# Mutational analysis of a minibinder for an AraC-type domain

A protein surface built from β-strands and rich in hydrophobic side chains poses an awkward chemical problem. A partner must cover the nonpolar patches while satisfying the backbone groups and charges that it shields from water. This problem was examined for an 80-residue minibinder against an AraC-type arabinose-binding/dimerisation domain-containing protein from Coprobacillaceae. All structures and effects described here were computed, with predicted complexes assessed at their interfaces, and none was measured.

Target sequence: MIQSFDLYSKNPNLNTDFPILILDVNHDYCIPKRSHFHELHWHDEIQIIYVLKGHITVSTLQQNITVHEKQAIFINSKVLHIIKDSVHGHYRTYLIPLNCLLF

Starting binder: MKIEVSVKAKEGVKISKEFLEKIEKIMKFVLEDLADELDEEEVDEGELELAHNPPTDEEGNLKPDKIGIVVRFKKKNENQ

Predicted structure:
Amino acid sequence: MIQSFDLYSKNPNLNTDFPILILDVNHDYCIPKRSHFHELHWHDEIQIIYVLKGHITVSTLQQNITVHEKQAIFINSKVLHIIKDSVHGHYRTYLIPLNCLLF
Amino acid sequence: MKIEVSVKAKEGVKISKEFLEKIEKIMKFVLEDLADELDEEEVDEGELELAHNPPTDEEGNLKPDKIGIVVRFKKKNENQ
Repeated sequence: MIQSFDLYSKNPNLNTDFPILILDVNHDYCIPKRSHFHELHWHDEIQIIYVLKGHITVSTLQQNITVHEKQAIFINSKVLHIIKDSVHGHYRTYLIPLNCLLF
Repeated sequence: MKIEVSVKAKEGVKISKEFLEKIEKIMKFVLEDLADELDEEEVDEGELELAHNPPTDEEGNLKPDKIGIVVRFKKKNENQ
């Protein structure tokens, strides 16, 4: 049941005043630049992905969900996942620590 | 732009009020971050509909190994 530590993705913002990681990905060009965002991984943060244009597919060991334009998906903490079919998509993804008080 | 968010569970979807409130706050933040990218027609006033079972139990605790809320943005008048 323990996931491989080699696939762990660390949030670089954890010890900052704004610990949410926000990535804007358009045609697989990621802002801010990050080279492993679309590879199989897991992290401690929950993740929200909102699709601005096109579509993406989020796959886990148990689920394969296509997220269309103007939809969002919630990825639970520590779920191993990969983002596929994103080459023609534009999406913004939000990695939010569980204890983050945004409200 | 001020965005007001209401999240509703799809019929038959079991979800706690506490989790719905957390998702409402998260989606408000997300949509406000996206405001310059979204058309006025999409986000002025809208409701979100949960498309799948929530990743929590009835008490709001996160269930392991679960993804699966496709949150659909609905304009206020889409259900008329």

In the starting model, the binder's first helix lay across target Ile48, Tyr50, Arg92 and Tyr94, and its third strand paired with the backbone of target Ala72 and Phe74. In each trial, a script made mutations in the running best, and these were carried forward only if the design improved.

## 1. K25D, D33E and L34F

K25D, D33E and L34F, all in the first helix, were scored together, and the predicted verdict was a large loss. Binder Asp33 had formed a salt bridge with target Arg92 and a hydrogen bond with Tyr94, while binder Leu34 had rested against target Tyr50, Leu52 and Arg92. The mutant could not be placed reliably on the target, so no particular contact could be blamed.

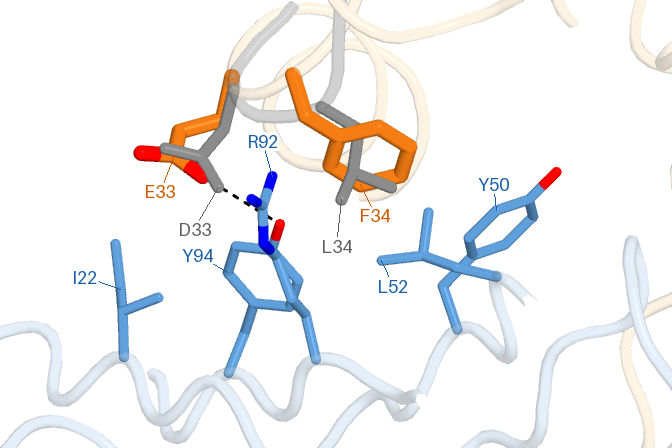
L34F and D33E near target Tyr50, Arg92 and Tyr94, with old side chains gray, new ones orange and target residues blue. Throughout, dashed lines are the polar contacts of just the one model drawn; some don't hold up in repeat predictions, and the text doesn't count them.

## 2. I23V and I26L

Under I23V and I26L, the interface was predicted to become neither stronger nor weaker. In the first helix, the shorter Val23 no longer reached target Phe74. Binder Leu26 kept target Ile48 but exchanged Ile96 and Phe103 for Phe74 and Leu101, which may have compensated.

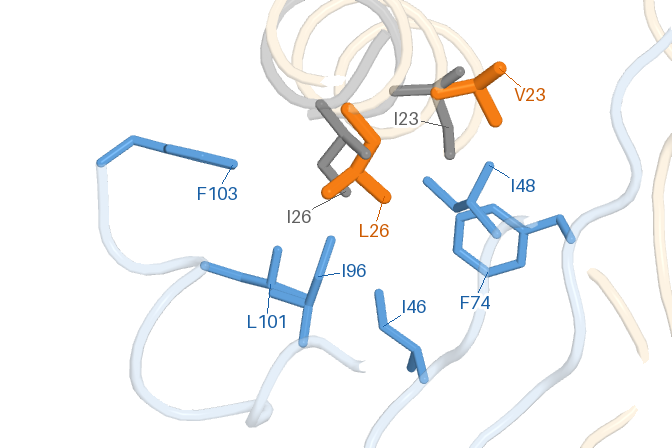
I26L and I23V with target Ile48, Phe74, Ile96 and Leu101.

## 3. I67F and I69L

On the computed evidence, I67F and I69L were of little consequence for binding. Binder loop residue 67 moved from target Thr60 and Gln63 to Ile65, and strand residue 69 lost its packing and backbone bond with target Phe74. This part of the binder apparently contributed little.

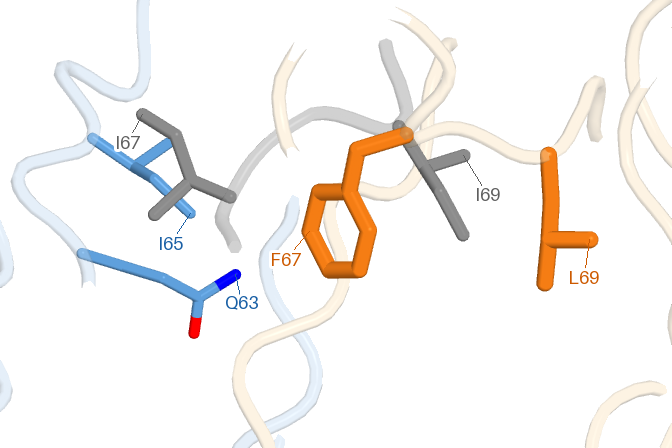
I67F and I69L near target Gln63 and Ile65, with the old binder superposed on the new pose.

## 4. S6T, L34I and N77E

Scoring S6T, L34I and N77E returned a neutral prediction. Binder positions 6 and 77 had no stable target contact before or after. Ile34, an isomer of the leucine it replaced, still met target Tyr50, Leu52 and Arg92, suggesting that either aliphatic shape fitted.

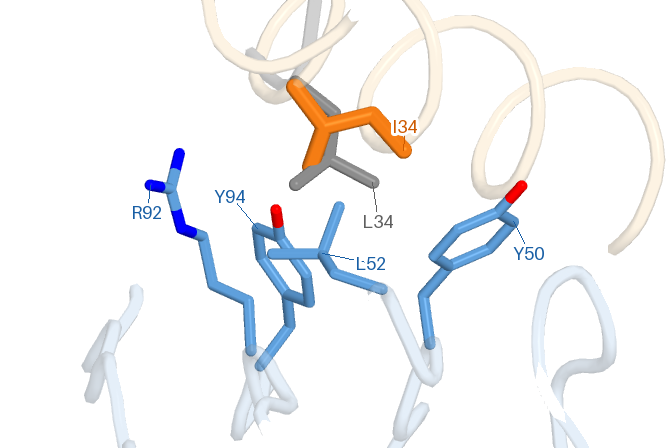
L34I among target Tyr50, Leu52, Arg92 and Tyr94.

## 5. G68E, I69Y and R72V

With G68E, I69Y and R72V in the third strand, the modelled interface stayed about as strong. Binder Tyr69 gave up the backbone bond to target Phe74, and all three new residues merely grazed the target. Again the pairing of this strand seemed dispensable.

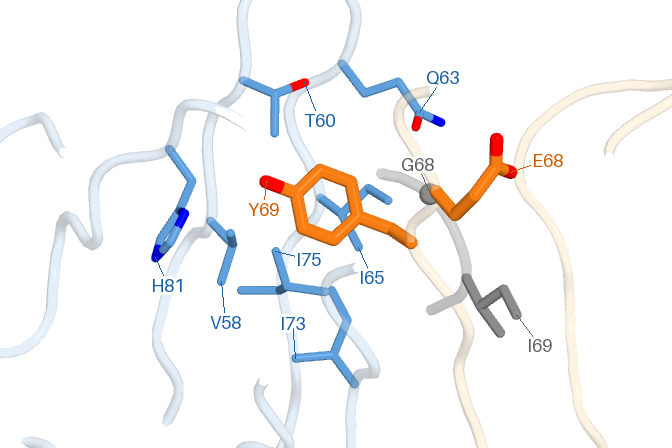
I69Y and G68E, old binder superposed, near target Gln63, Ile65 and Ile73.

## 6. E42M and V70M

E42M and V70M proved immaterial to predicted binding. In the binder's second helix, uncharged Met42 forfeited the salt bridge to target Lys70, and in the third strand Met70 only brushed target Gln71, against which valine had packed. The ion pair may have been worth little because water competes well for exposed charges.

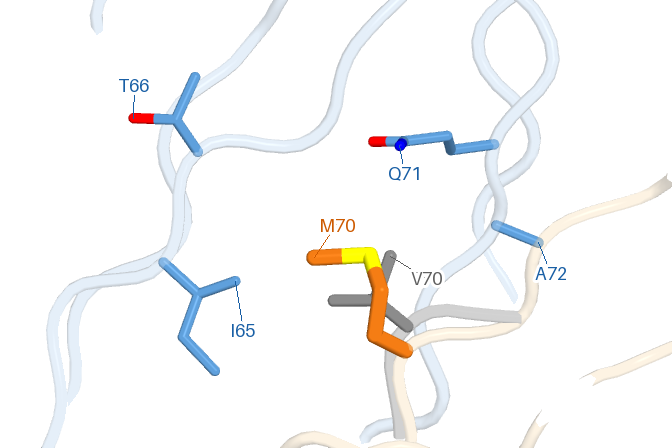
V70M beside target Ile65, Thr66, Gln71 and Ala72.

## 7. F29N, D33S and K66Q

The computed verdict on F29N, D33S and K66Q was a loss. Binder Phe29 had nestled among target Phe18, Ile20, Ile22 and Tyr94, contacts that the small, polar asparagine abandoned. Binder Ser33 kept a hydrogen bond to target Tyr94 but could not form the salt bridge to Arg92, while loop residue 66 remained marginal. Either helix mutation could have been responsible.

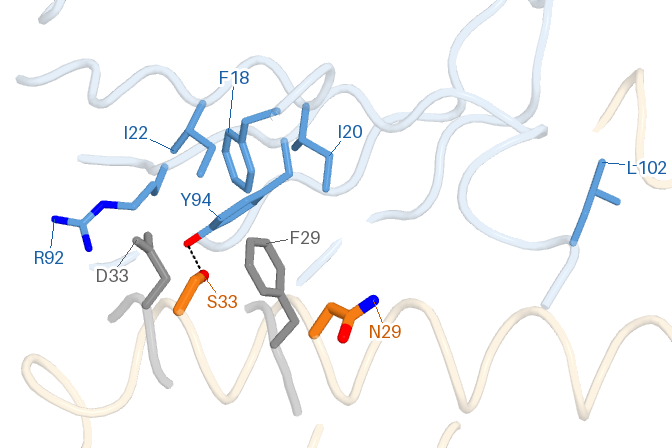
D33S and F29N with target Phe18, Ile20, Ile22, Arg92 and Tyr94.

## 8. K25V and L62F

Under K25V and L62F, no real change in interface strength was expected. Binder Lys25 had only skimmed target Phe103, so valine had little to lose. In a binder loop, Phe62 leaned on target Phe74 as leucine had, with no evident benefit from the ring.

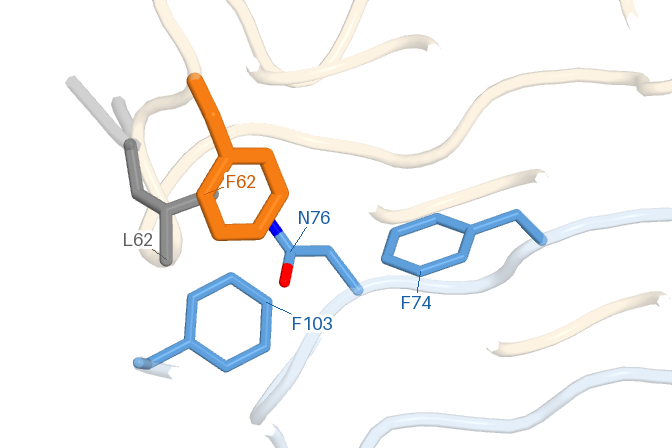
L62F, old binder superposed, near target Phe74, Asn76 and Phe103.

## 9. L31M and N53M

By the model's account, L31M and N53M were a gain for binding, and both entered the running best. Asn53, in the binder's second strand, had made no lasting contact. Met53 packed against target Val58, Thr60, Gln63, Ile65 and Ile75, and its backbone bonded to Phe74 and Asn76.

The pose shifted, bringing binder Leu48 onto target Tyr50 and binder Leu50 onto target Ala72, while binder Ile69 lost its backbone bond to target Phe74. Met31, in the first helix, lost leucine's contact with target Tyr50. Burial of the flexible, nonpolar Met53 was therefore the likelier source of the gain, although neither mutation was tested alone.

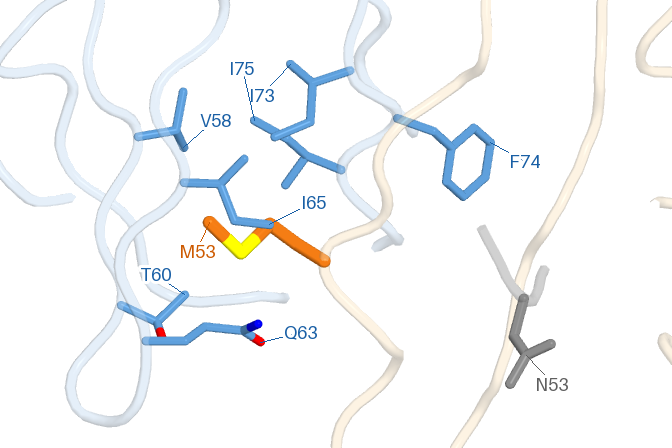
N53M, old binder superposed, with target Val58, Thr60, Gln63, Ile65 and Ile75.

## 10. F29L and D33S

When F29L and D33S were scored, the prediction was a large loss. Binder Leu29, though hydrophobic, only grazed the target cluster of Phe18, Ile20, Ile22, Tyr94 and Phe103 that phenylalanine had filled. Binder Ser33 retained hydrogen bonds to target Arg92 and Tyr94, but not the salt bridge. As in trial 7, the ring and the charge were removed together, so their contributions could not be separated.

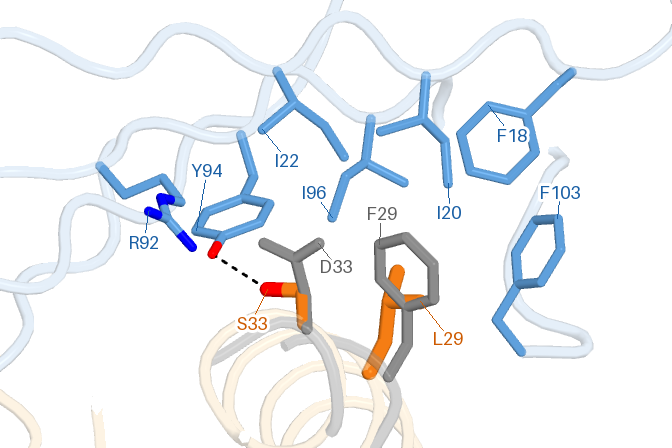
F29L and D33S with target Phe18, Ile20, Arg92, Tyr94 and Phe103.

## 11. K66L, G68P and V71I

Under K66L, G68P and V71I, the interface was predicted to weaken. None of these positions, in the third strand and the loop before it, held a stable target contact before or after. Elsewhere, binder Phe19, Lys22 and Phe29 lost contacts with target Phe74, Leu98 and Phe103, respectively. Proline's constrained backbone may have disturbed the fold, but the contacts did not establish a cause.

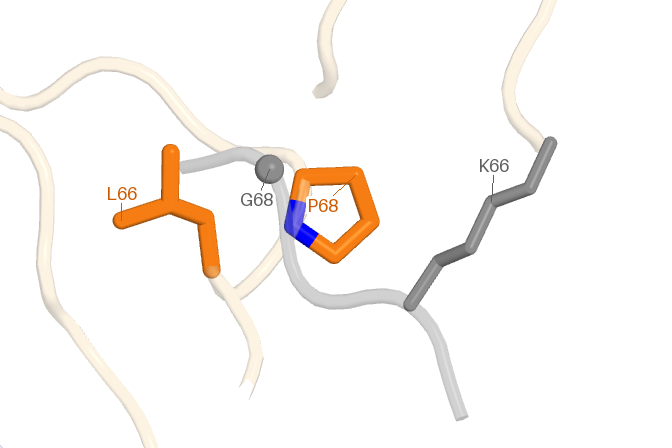
K66L and G68P, old binder superposed, with no target residue near enough to show.

## 12. K25R and A51E

In the calculations, K25R and A51E were a loss for binding. Ala51, in the binder's second strand, had made backbone bonds to target Ala72 and Phe74 and packed against Ile73. Glu51 kept none of these, the pose shifted, and binder Arg25 left target Phe103. Since valine had been tolerated at position 25 in the earlier pose, the likelier cause was a long, charged side chain in the strand pairing.

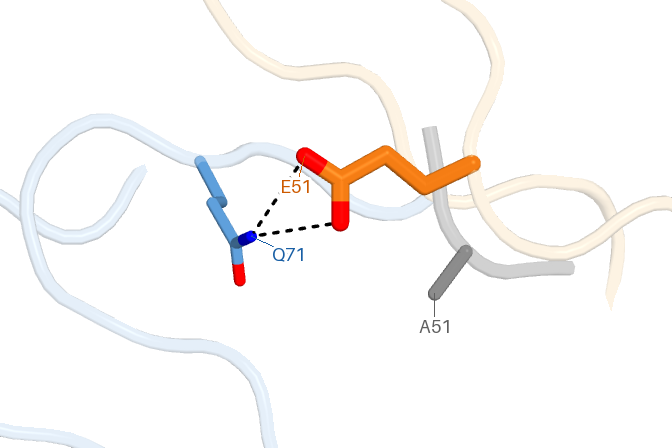
A51E, old binder superposed, near target Gln71.

## 13. L34F and P54N

L34F and P54N drew an unfavorable computed verdict. Binder Phe34 kept target Tyr50 but lost Leu52 and Arg92, and a new backbone hydrogen bond from binder loop residue Asn54 to target Gln63 evidently did not compensate. Together with trials 1 and 4, this suggested that position 34 accommodated a branched aliphatic side chain better than a ring.

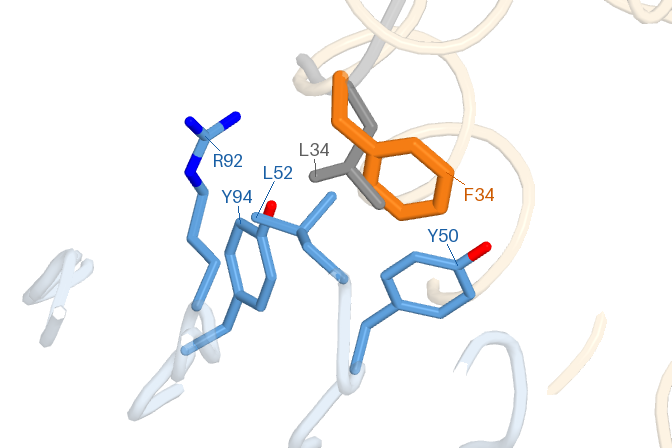
L34F among target Tyr50, Leu52, Arg92 and Tyr94.

## 14. V30M, M53Y and L62H

With V30M, M53Y and L62H, the modelled interface became weaker. Binder Met30 preserved valine's contacts with target Ile48 and Tyr94, while binder His62 loosened the loop's hold on target Gln62 and Gln63. Binder Tyr53 reached target Thr60, Ile65 and Ile73 but lost Val58, Gln63, Ile75 and the backbone bonds to Phe74 and Asn76. The rigid ring probably could not follow methionine into this pocket without displacing the strand.

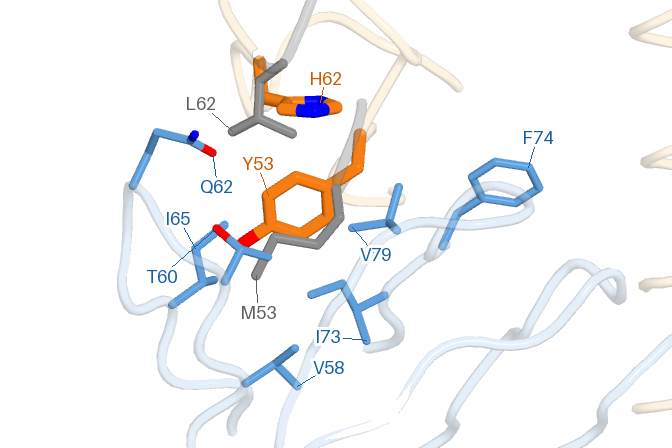
M53Y and L62H with target Val58, Thr60, Gln62, Ile65 and Ile73.

## 15. E45K, K66L and V70D

As computed, E45K, K66L and V70D were a gain for binding, and all three joined the running best. None made stable contact with the target before or after. Instead, the binder's first helix adjusted: Phe19 moved from target Phe74 to Leu98, Ile26 gained target Ile46, and Leu34 met target Tyr94 as Phe29 left it. The contacts offered no direct explanation, and K66L had also been part of the predicted loss in trial 11.

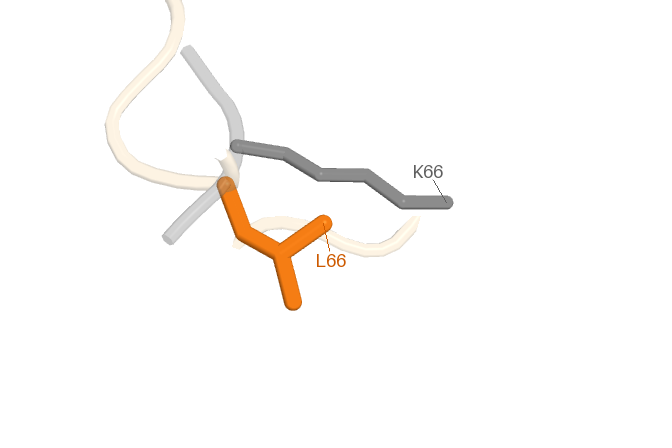
K66L, with no target residue within drawing range.

## 16. I23L, L62P and G68P

Scored as a set, I23L, L62P and G68P gave a large predicted loss. Binder Leu23 only brushed target Phe74, on which isoleucine had packed. Binder Pro68 reached target Ile65, while Pro62 made no stable contact. The pose shifted and the first helix lost contacts with target Leu98 and Phe103, possibly because the prolines distorted the binder's backbone.

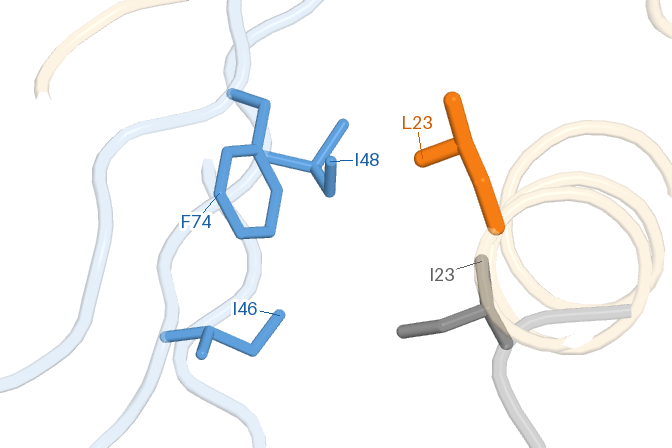
I23L near target Ile46, Ile48 and Phe74.

## 17. L62P and G68P

Under L62P and G68P, the interface was expected to become much weaker, so I23L was not needed for a loss of this size. Neither proline engaged the target, yet binder Glu49 lost its hydrogen bond to target Gln71, and binder Phe19 and Leu34 left target Leu98 and Tyr94. Proline lacks an amide hydrogen and excludes many conformations open to glycine, which made an indirect effect on the fold plausible.

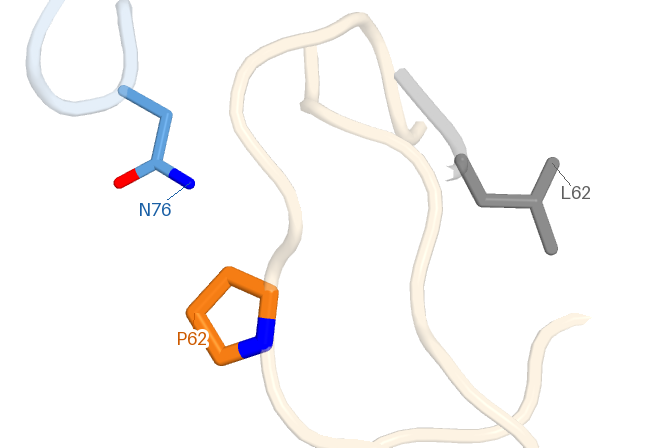
L62P, old binder superposed, near target Asn76.

## 18. L62P and V71I

For predicted binding, L62P and V71I amounted to a loss. Both positions stayed clear of the target, and the only contact lost was between binder Ile26 and target Ile46, which hardly explained the result. The milder decline than in trial 17 suggested that G68P had been more disruptive than V71I.

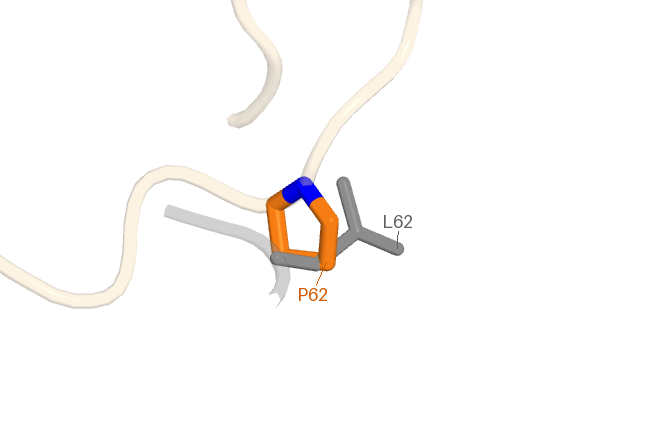
L62P, old binder superposed, with no target residue close enough to appear.

## 19. P64S, G68P and V71I

The computed verdict on P64S, G68P and V71I was a large loss. All three gained contacts in a shifted pose: binder Ser64 made a backbone hydrogen bond with target Asn76, Pro68 met target Ile65, and Ile71 met target Tyr50. However, binder Leu50 and Ala51 came away from target Ile73, and Ala51 lost its backbone bond to target Phe74. The new contacts apparently could not replace a well-seated second strand.

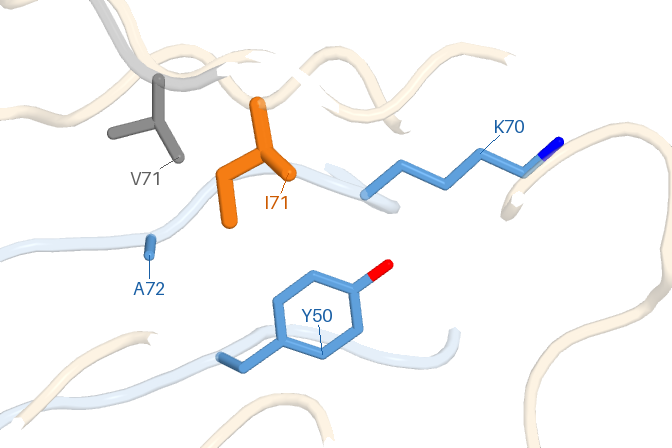
V71I, old binder superposed, near target Tyr50, Lys70 and Ala72.

## The best design and the preferences of the site

The overall best design came from trial 15 and carried L31M, E45K, N53M, K66L and V70D. Its interface was modelled with confidence, and its predicted binding was far better than that of the starting design.

Final binder: MKIEVSVKAKEGVKISKEFLEKIEKIMKFVMEDLADELDEEEVDKGELELAHMPPTDEEGNLKPDLIGIDVRFKKKNENQ

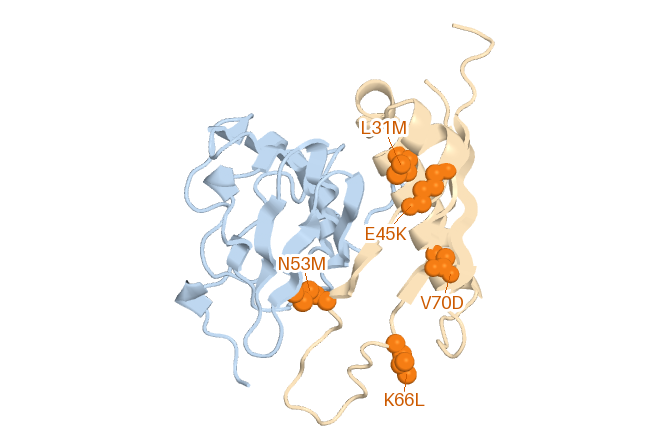
The final complex, with the target pale blue, the binder pale orange and side chains that differ from the start as orange spheres.

The predictions favored an interface in two parts. On the binder's first helix, they favored aliphatic residues at 23, 26, 30 and 34 over target Phe74, Ile96, Ile48 and Tyr50, respectively. They also favored keeping the aromatic Phe29 against target Phe18, Ile20, Ile22 and Phe103 together with the acidic Asp33 at target Arg92 and Tyr94. Along the binder's second strand, they favored backbone pairing with target Ala72, Phe74 and Asn76, a small residue at 51, and a flexible hydrophobe such as methionine at 53, reaching target Val58, Ile65 and Ile75.

Designs fared worse in the predictions when they carried a ring at binder position 34 or 53, glutamate at 51, or proline at 62 or 68. Because mutations were always made in combination, these preferences remained inferences, but they argued for avoiding anything that unseated the helix or the paired strand, even from a distance.